Interviewer: The starting design is an antibody Fv against a (2Fe-2S)-binding protein from Novosphingobium, with each chain numbered sequentially.

Target: MPAALAEHVEHDVAASAQVAAGTPLGVKAGAWHVVLARTEDGVVHALNDRCPHAASRLSTGRMRKGQLMCPLHGARFGVTSGHCVGAAYAPVRTFPVREDRGRVLVSVPTRPPELAEVPLF

Starting design: VH: QVQLQQWGAGLLKPSETLSLTCGVYGESIRGYDWSWVRQPPGKRLEWIGEIFNPENIYYHPSLKSRVTISLDMSKNQFSLNLTSVTAADTAVYFCARIDFEKKFSLDPWGQGTLVTVSS VL: DIQMTQSPSFVSASVGDRVTITCRASQGIGNRLAWYQQKPGKAPKLVIYAASNLQSGVPSRFSGSGSGTEFTLTISSLQPEDFATYYCQHNGDDFSFGQGTKLEIK

Here is the predicted structure of the unmutated complex.
């Protein structure tokens, strides 16, 4: 894929060792706020770090059984699909992610996130 | 503060169904996971399963074929059914809240119900 | 399954003693470890959560430490009301409990 015209760009966002199973980690990939989530089978997942309920950061929440839990309301999102348990809220966008030589690489759009894609701090 | 109280029959014959209920007082049942744990005499605690809502129910694999956990939102209660009991199911059964703010620690616990399966 | 192993199985100690109980996980669990106190005929009570955080209402003589695979519960100055059995618990995706440590007060 030609990098200059690509709709997505890969960012090196963390050391693999920083992403502990069951402990969400908030990172930046360009202008995008990303939550990294490692399941107990060792697989890392990347999602937009914005809860659709109140725009809180999912990275400050909890994780168990492959679900991220919003810190304000306890809404739960599957880390693989981004879908809300019980479908009470819109899905959270997922991003492609891989580990390479001890680094976590996340692919995000080259465009900046829209306001509705940015969490509140 | 949140309190759990549990009730149900404590003496069963083999092949009967164990049925326990846990009432949640002082807070809504919504927003937490609710668990059942048992302790056979003189043995360690054993997690049975947990429920958040009908789409989010998990059971210990060794009990999955016999166990049902359910919520009653209108009564602010959750329950345990364990079918086809044997003497190996004799234990004190506890309900407990899984508190995600305390990294999924169990707090509070119900008072416990001794369930004895004869023979 | 992650197995939790406690040591020692029994402690006999005097009021005022410092007591340390250890818990070992069969693989790394980060800080996903809780400690419970259980007195005879009673439900367990939470003492420590996330390896080192003291539960509200628990005396400050109790402390927890460790991460990964090895954890300790320490009582800095043993009191008569601390006689109980203590359990560690891994509380990740699966819940697994240690076999317990019975603390007897002389």
């Amino acid at each position: 894929m030609p990098a200059a015209l690509a709709e997505h760009v890969e960012h090196d966002v963390a050391a693999s060792a920083q992403v502990a199973a069951g402990t969400p980690l908030g990172v930046k990939a360009g202008a995008w706020h990303v939550v990294l989530a490692r399941t107990e089978d060792g697989v890392v997942h990347a999602l937009n770090d914005r809860c659709p309920h109140a725009a809180s950061r999912l990275s400050t929440g909890r994780m168990r059984k492959g679900q991220l839990m919003c810190p304000l309301h306890g809404a739960r999102f599957g880390v693989t699909s981004g879908h809300c348990v019980g479908a009470a809220y819109a899905p959270v966008r997922t991003f492609p992610v891989r580990e390479d030589r001890g680094r976590v690489l996340v692919s995000v759009p080259t465009r900046p996130p829209e306001l509705a894609e940015v969490p509140l701090f | 503060q949140v309190q759990l109280q549990q009730w149900g029959a404590g003496l069963l014959k083999p092949s009967e169904t164990l049925s326990l209920t846990c009432g949640v007082y002082g807070e809504s049942i919504r927003g937490y996971d609710w668990s059942w744990v048992r302790q056979p005499p003189g043995k360690r605690l054993e997690w049975i399963g947990e429920i958040f809502n009908p789409e989010n129910i998990y059971y210990h694999p060794s009990l999955k074929s016999r166990v049902t956990i359910s919520l009653d939102m209108s009564k602010n209660q959750f329950s345990l059914n364990l079918t086809s009991v044997t003497a190996a199911d004799t234990a004190v059964y506890f309900c407990a809240r899984i508190d995600f703010e305390k990294k999924f620690s169990l707090d509070p616990w119900g008072q416990g119900t001794l369930v004895t399966v004869s023979s | 399954d992650i197995q939790m192993t406690q040591s020692p199985s029994f402690v006999s100690a005097s009021v005022g003693d410092r007591v340390t109980i250890t818990c070992r996980a069969s693989q790394g669990i980060g800080n996903r470890l809780a400690w419970y106190q259980q007195k005879p005929g009673k439900a367990p009570k939470l003492v420590i959560y996330a390896a080192s955080n003291l539960q509200s209402g628990v005396p400050s003589r109790f402390s927890g430490s460790g991460s990964g695979t090895e954890f300790t519960l320490t009582i800095s100055s043993l009191q008569p009301e601390d006689f109980a059995t203590y359990y560690c618990q891994h509380n990740g995706d699966d819940f697994s409990f240690g076999q317990g440590t019975k603390l007897e007060i002389k």

How does it sit?

Designer: Heavy-chain CDR-H2 and CDR-H3 and light-chain CDR-L3 gather around target strands bearing Arg62, Arg64, Met69 and Arg76, and the loop bearing Lys65. All structures and outcomes here come from computation, not measurement.

Interviewer: What does the first step, heavy-chain Asp33Phe with Phe100Asp, do?

Designer: It ranks far lower, with no reliable pose. In the parent sequence, Asp33 in CDR-H1 forms a salt bridge with target Arg76, and Phe100 in CDR-H3 lies against target Arg62. Losing either the charge pair or the ring could be responsible.

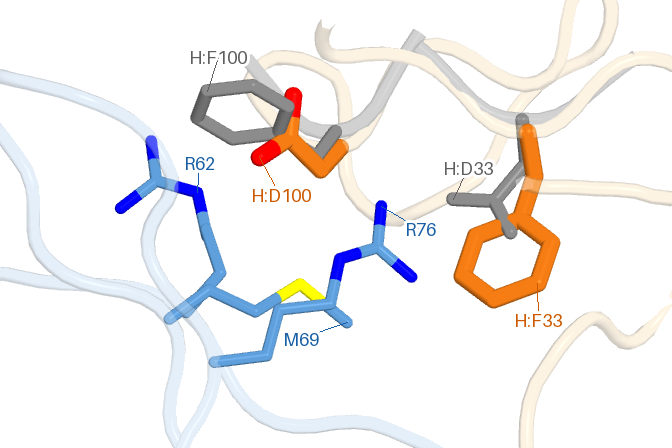
Heavy-chain Asp33Phe and Phe100Asp overlaid on the parent pose, with old side chains gray, new ones orange, and target Arg62, Met69 and Arg76 blue. Throughout, dashed lines are the polar contacts of just the one model drawn; the discussion ignores those that don't recur across predictions.

Interviewer: And light-chain Gly30Ser with Arg32Lys, in CDR-L1?

Designer: The ranking is essentially unchanged, so the parent sequence stays. Lysine keeps arginine's positive charge and its salt bridge to target Glu40, adding a hydrogen bond to the target's Ala21 backbone. Position 30 makes no lasting contact either way.

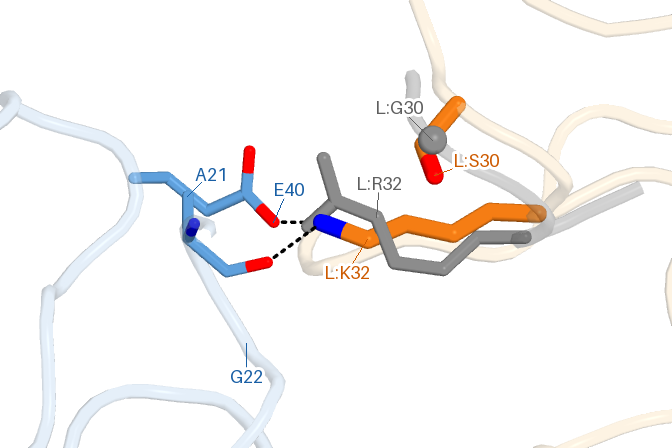
Light-chain Gly30Ser and Arg32Lys near target Ala21, Gly22 and Glu40.

Interviewer: How about heavy-chain Phe100Tyr with light-chain Asp93Ser?

Designer: The modelled interaction gets much weaker, and the pose becomes uncertain. Asp93 in CDR-L3 hydrogen-bonds through its backbone to target Glu40, Arg64 and Lys65, and nestles against Glu40 and Lys65. Serine may fit that spot poorly, or tyrosine's added hydroxyl may be at fault.

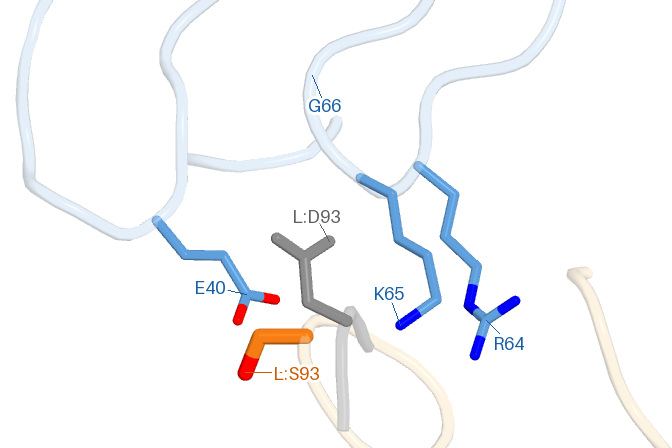
Light-chain Asp93Ser overlaid on the parent pose by target Glu40, Arg64, Lys65 and Gly66.

Interviewer: Heavy-chain Asp33Glu with Phe104Ser?

Designer: That ranks far lower, without a dependable pose. Phe104 in CDR-H3 covers target Arg62, Met63, Arg64 and Met69, a surface too broad for serine. Glutamate keeps the charge facing target Arg76, though its extra length could also matter.

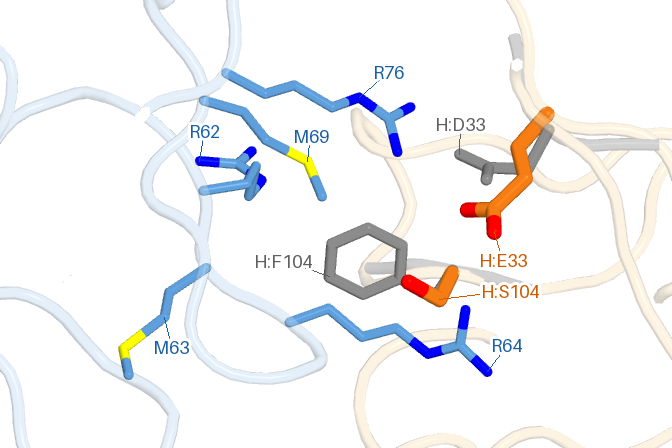
Heavy-chain Asp33Glu and Phe104Ser overlaid on the parent pose by target Arg62, Met63, Arg64, Met69 and Arg76.

Interviewer: What of heavy-chain Phe100Pro with light-chain Asp93Glu?

Designer: The modelled interaction weakens sharply, and no clear placement emerges. Proline removes the ring lying on target Arg62 and constrains a backbone that hydrogen-bonds to it. The longer glutamate might push its charge toward target Glu40.

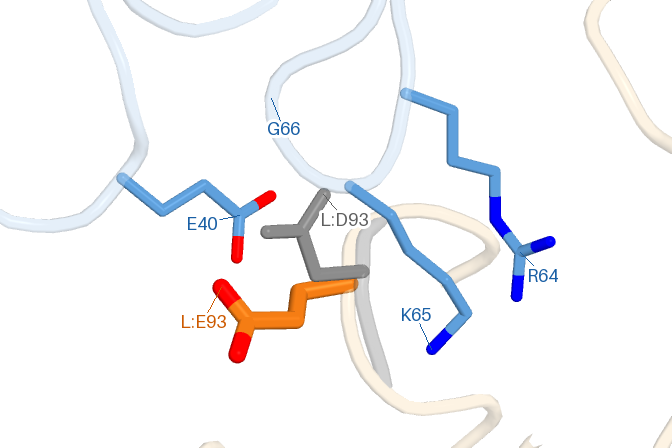
Light-chain Asp93Glu overlaid on the parent pose by target Glu40, Arg64, Lys65 and Gly66.

Interviewer: Heavy-chain Tyr58His with Phe104Pro?

Designer: This pair ranks far lower, with the pose unresolved. Tyr58 in CDR-H2 rests on target Lys65 and hydrogen-bonds to target Gln67. Histidine at least keeps a ring, whereas proline gives up Phe104's broad coverage and may bend CDR-H3.

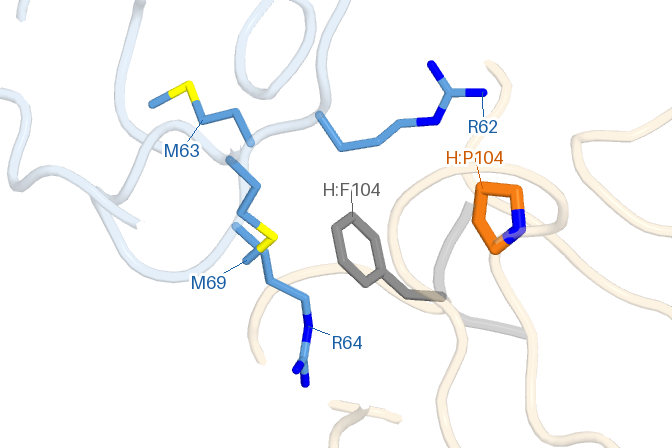
Heavy-chain Phe104Pro overlaid on the parent pose by target Arg62, Met63, Arg64 and Met69.

Interviewer: And heavy-chain Glu50His with Asn53Gly, in CDR-H2?

Designer: The modelled interaction is much weaker, with no trustworthy pose. Glu50 forms a salt bridge with target Arg64, which histidine cannot replace. Asn53 only grazes target Val85, so I suspect the lost charge, although glycine could loosen the loop.

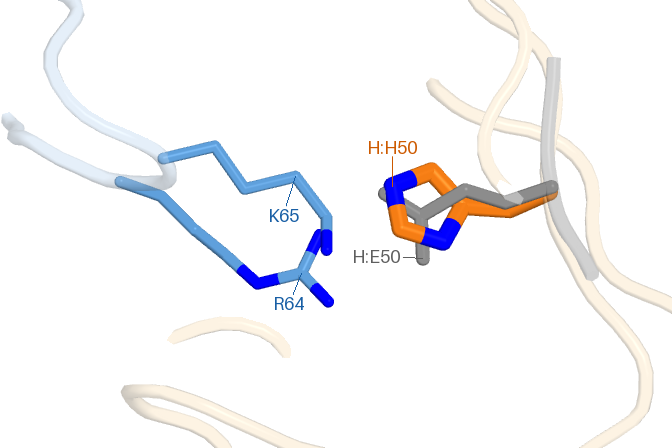
Heavy-chain Glu50His overlaid on the parent pose by target Arg64 and Lys65.

Interviewer: What about heavy-chain Lys103Asp with light-chain Asn91Thr?

Designer: It ranks higher and becomes the parent sequence. In CDR-H3, Lys103 skims target Gly22 and Thr23, while aspartate lightly touches target Arg62. Position 91 in CDR-L3 brushes target Arg64 as before. Heavy-chain Phe100 shifts from target Arg62 to Gly74, and Phe52 gains contact with target Val85. A negative charge plausibly suits this arginine-rich surface, but neither mutation is isolated.

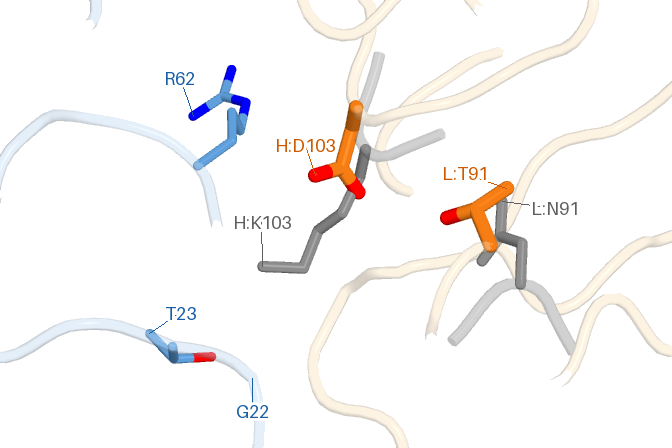
Heavy-chain Lys103Asp and light-chain Asn91Thr near target Gly22, Thr23 and Arg62.

Interviewer: From there, light-chain Arg32His with Asp93Tyr?

Designer: The design ranks far lower and has no convincing pose. Histidine probably forfeits the salt bridge to target Glu40, and tyrosine may crowd the turn against target Lys65.

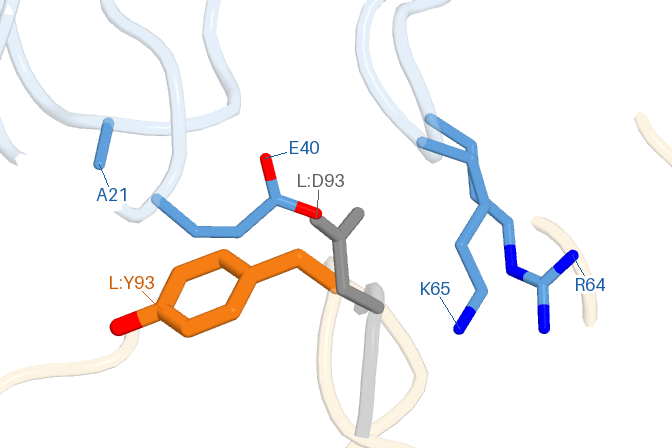
Light-chain Asp93Tyr near target Ala21, Glu40, Arg64 and Lys65.

Interviewer: Heavy-chain Tyr58Gly with light-chain Asp93Ile?

Designer: The modelled interaction becomes far weaker, leaving the pose in doubt. Glycine strips away the ring on target Lys65, and isoleucine puts a branched, nonpolar group among charged neighbours. Either could disrupt the fit.

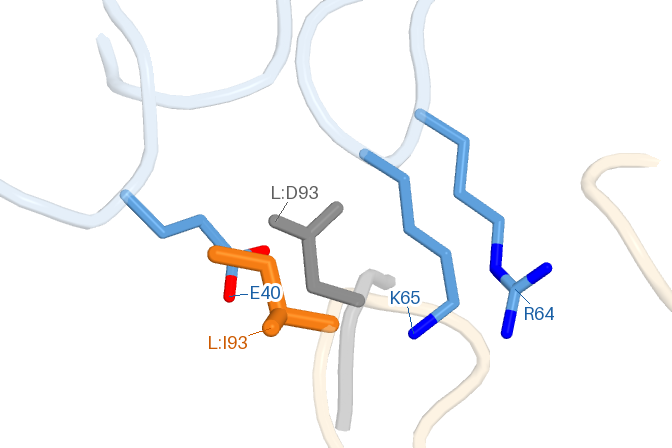
Light-chain Asp93Ile overlaid on the parent pose by target Glu40, Arg64 and Lys65.

Interviewer: Light-chain Thr91Pro with Gly92Thr?

Designer: That ranks lower. Position 92 keeps its backbone hydrogen bond to target Arg64, Pro91 adds one, and light-chain Arg32 reaches the target's Gly22 backbone. These contacts don't explain the drop; strain in CDR-L3 is one possibility.

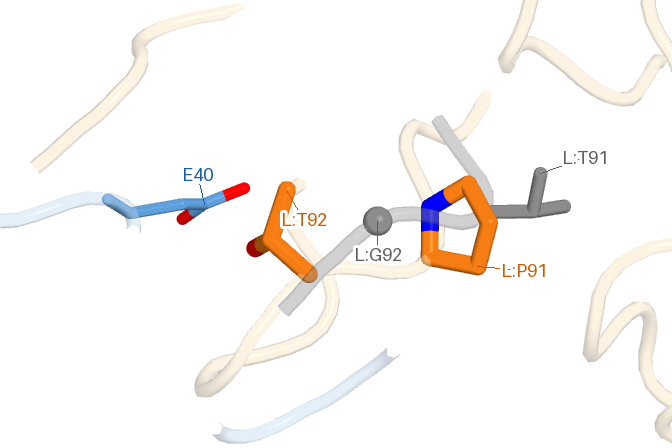
Light-chain Thr91Pro and Gly92Thr with target Glu40.

Interviewer: How do heavy-chain Phe52Asp and light-chain Phe95Asp fare?

Designer: The modelled interaction holds about level, and the parent sequence stays. Phe52 in CDR-H2 lies on target Arg76 and Val85, and Phe95 in CDR-L3 on target Arg64. Asp52 instead forms a salt bridge with Arg76, and Asp95 with Arg64 and Lys65. The charge pairs may offset lost packing, including that of heavy-chain Phe104 on target Met63.

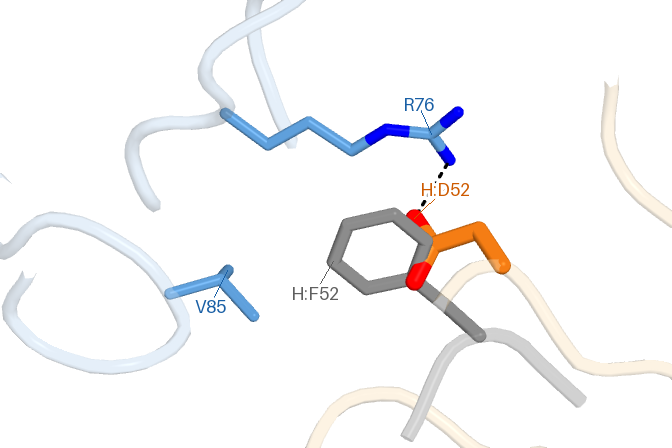
Heavy-chain Phe52Asp near target Arg76 and Val85.

Interviewer: Heavy-chain Tyr58His with Asp103Tyr?

Designer: It ranks about the same and isn't kept. Histidine rests on target Lys65 as tyrosine does, and Tyr103 leans on target Arg62 more fully than aspartate. Heavy-chain Phe100 returns from target Gly74 to Arg62. So position 103 need not be acidic, and histidine's acceptability here casts suspicion on Phe104Pro in the earlier pairing.

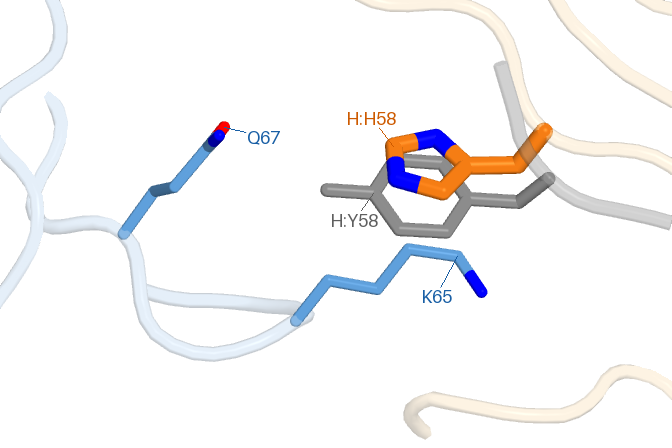
Heavy-chain Tyr58His near target Lys65 and Gln67.

Interviewer: What about light-chain Gly30Ser with Arg32Lys on the current parent sequence?

Designer: The modelled interaction gets stronger, and both mutations carry forward. Lys32 gives up arginine's salt bridge to target Glu40, settling against target Gly22 and hydrogen-bonding to its backbone. Ser30 now brushes target Ala20 and Thr23, and heavy-chain Asp103 presses against target Arg62. The same pair makes no difference on the starting design, so its benefit apparently depends on the intervening mutations.

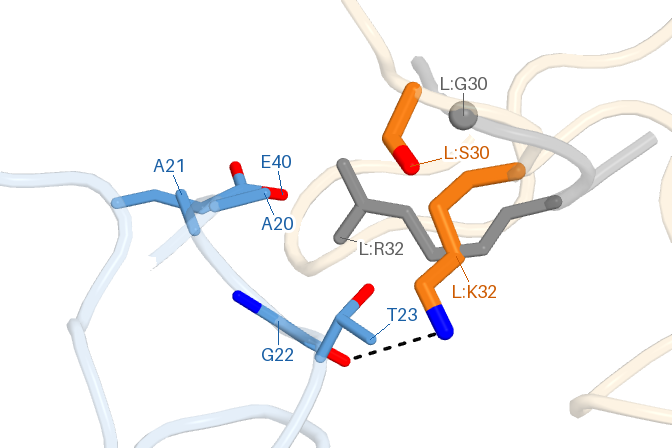
Light-chain Gly30Ser and Arg32Lys near target Ala20, Ala21, Gly22, Thr23 and Glu40.

Interviewer: And heavy-chain Phe100Asp with light-chain Lys32Asn?

Designer: This ranks lower, so the parent sequence stands. Phe100 lies on target Met69 and Gly74; aspartate keeps only Met69, adding a backbone hydrogen bond to target Arg62. The shorter Asn32 loses target Gly22 and just skims Ala21 and Thr23. Heavy-chain Asp103 also loses its packing and salt bridge with Arg62, perhaps because of the new acid nearby.

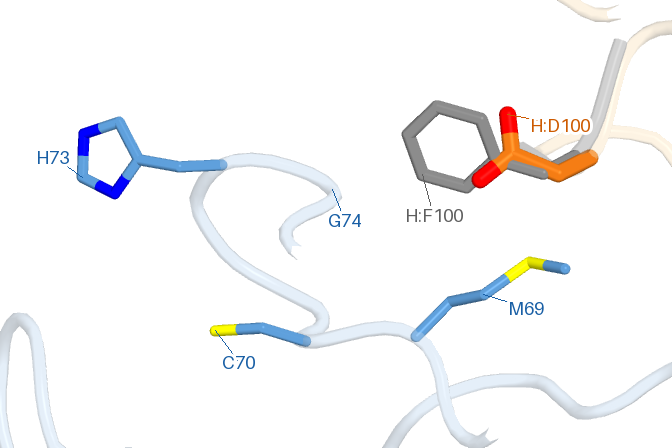
Heavy-chain Phe100Asp near target Met69, Cys70, His73 and Gly74.

Interviewer: Which design comes out best?

Designer: The one with heavy-chain Lys103Asp and light-chain Gly30Ser, Arg32Lys and Asn91Thr. It ranks far higher than the start, with a confidently predicted interface.

Final design: VH: QVQLQQWGAGLLKPSETLSLTCGVYGESIRGYDWSWVRQPPGKRLEWIGEIFNPENIYYHPSLKSRVTISLDMSKNQFSLNLTSVTAADTAVYFCARIDFEKDFSLDPWGQGTLVTVSS VL: DIQMTQSPSFVSASVGDRVTITCRASQGISNKLAWYQQKPGKAPKLVIYAASNLQSGVPSRFSGSGSGTEFTLTISSLQPEDFATYYCQHTGDDFSFGQGTKLEIK

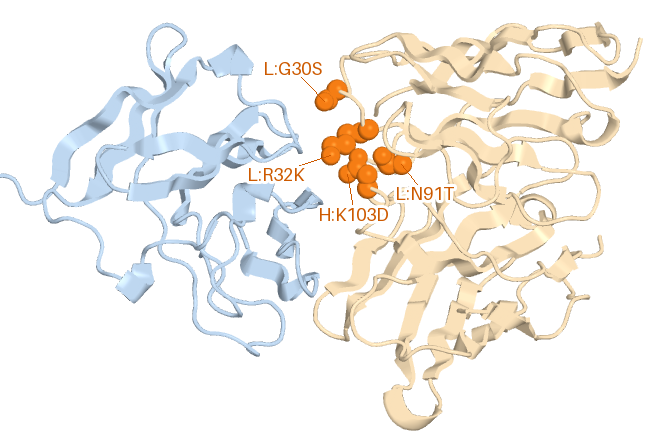
The final complex, with the target pale blue, the binder pale orange and side chains that differ from the start as orange spheres.

Interviewer: What does this target want from a binder?

Designer: The predictions favor acids facing its arginines: heavy-chain Asp33 at Arg76, Glu50 at Arg64 and Asp103 at Arg62, though a ring at 103 also seems acceptable. They favor heavy-chain aromatics too: Phe104 across target Arg62 to Arg64 and Met69, Phe100 on Met69 and Gly74, and a ring at 58 on Lys65. In the light chain, they favor Lys32 against target Gly22, accompanied by Ser30, and Gly92 and Asp93 holding the backbone against target Arg64 and Lys65.

They argue against replacing light-chain Asp93, even with target Glu40 close by, against shrinking heavy-chain Phe100 or Phe104, and against prolines at the tested CDR3 positions. Extra acids alone bring no assured gain. Since every step pairs mutations, these preferences for individual positions remain inferences.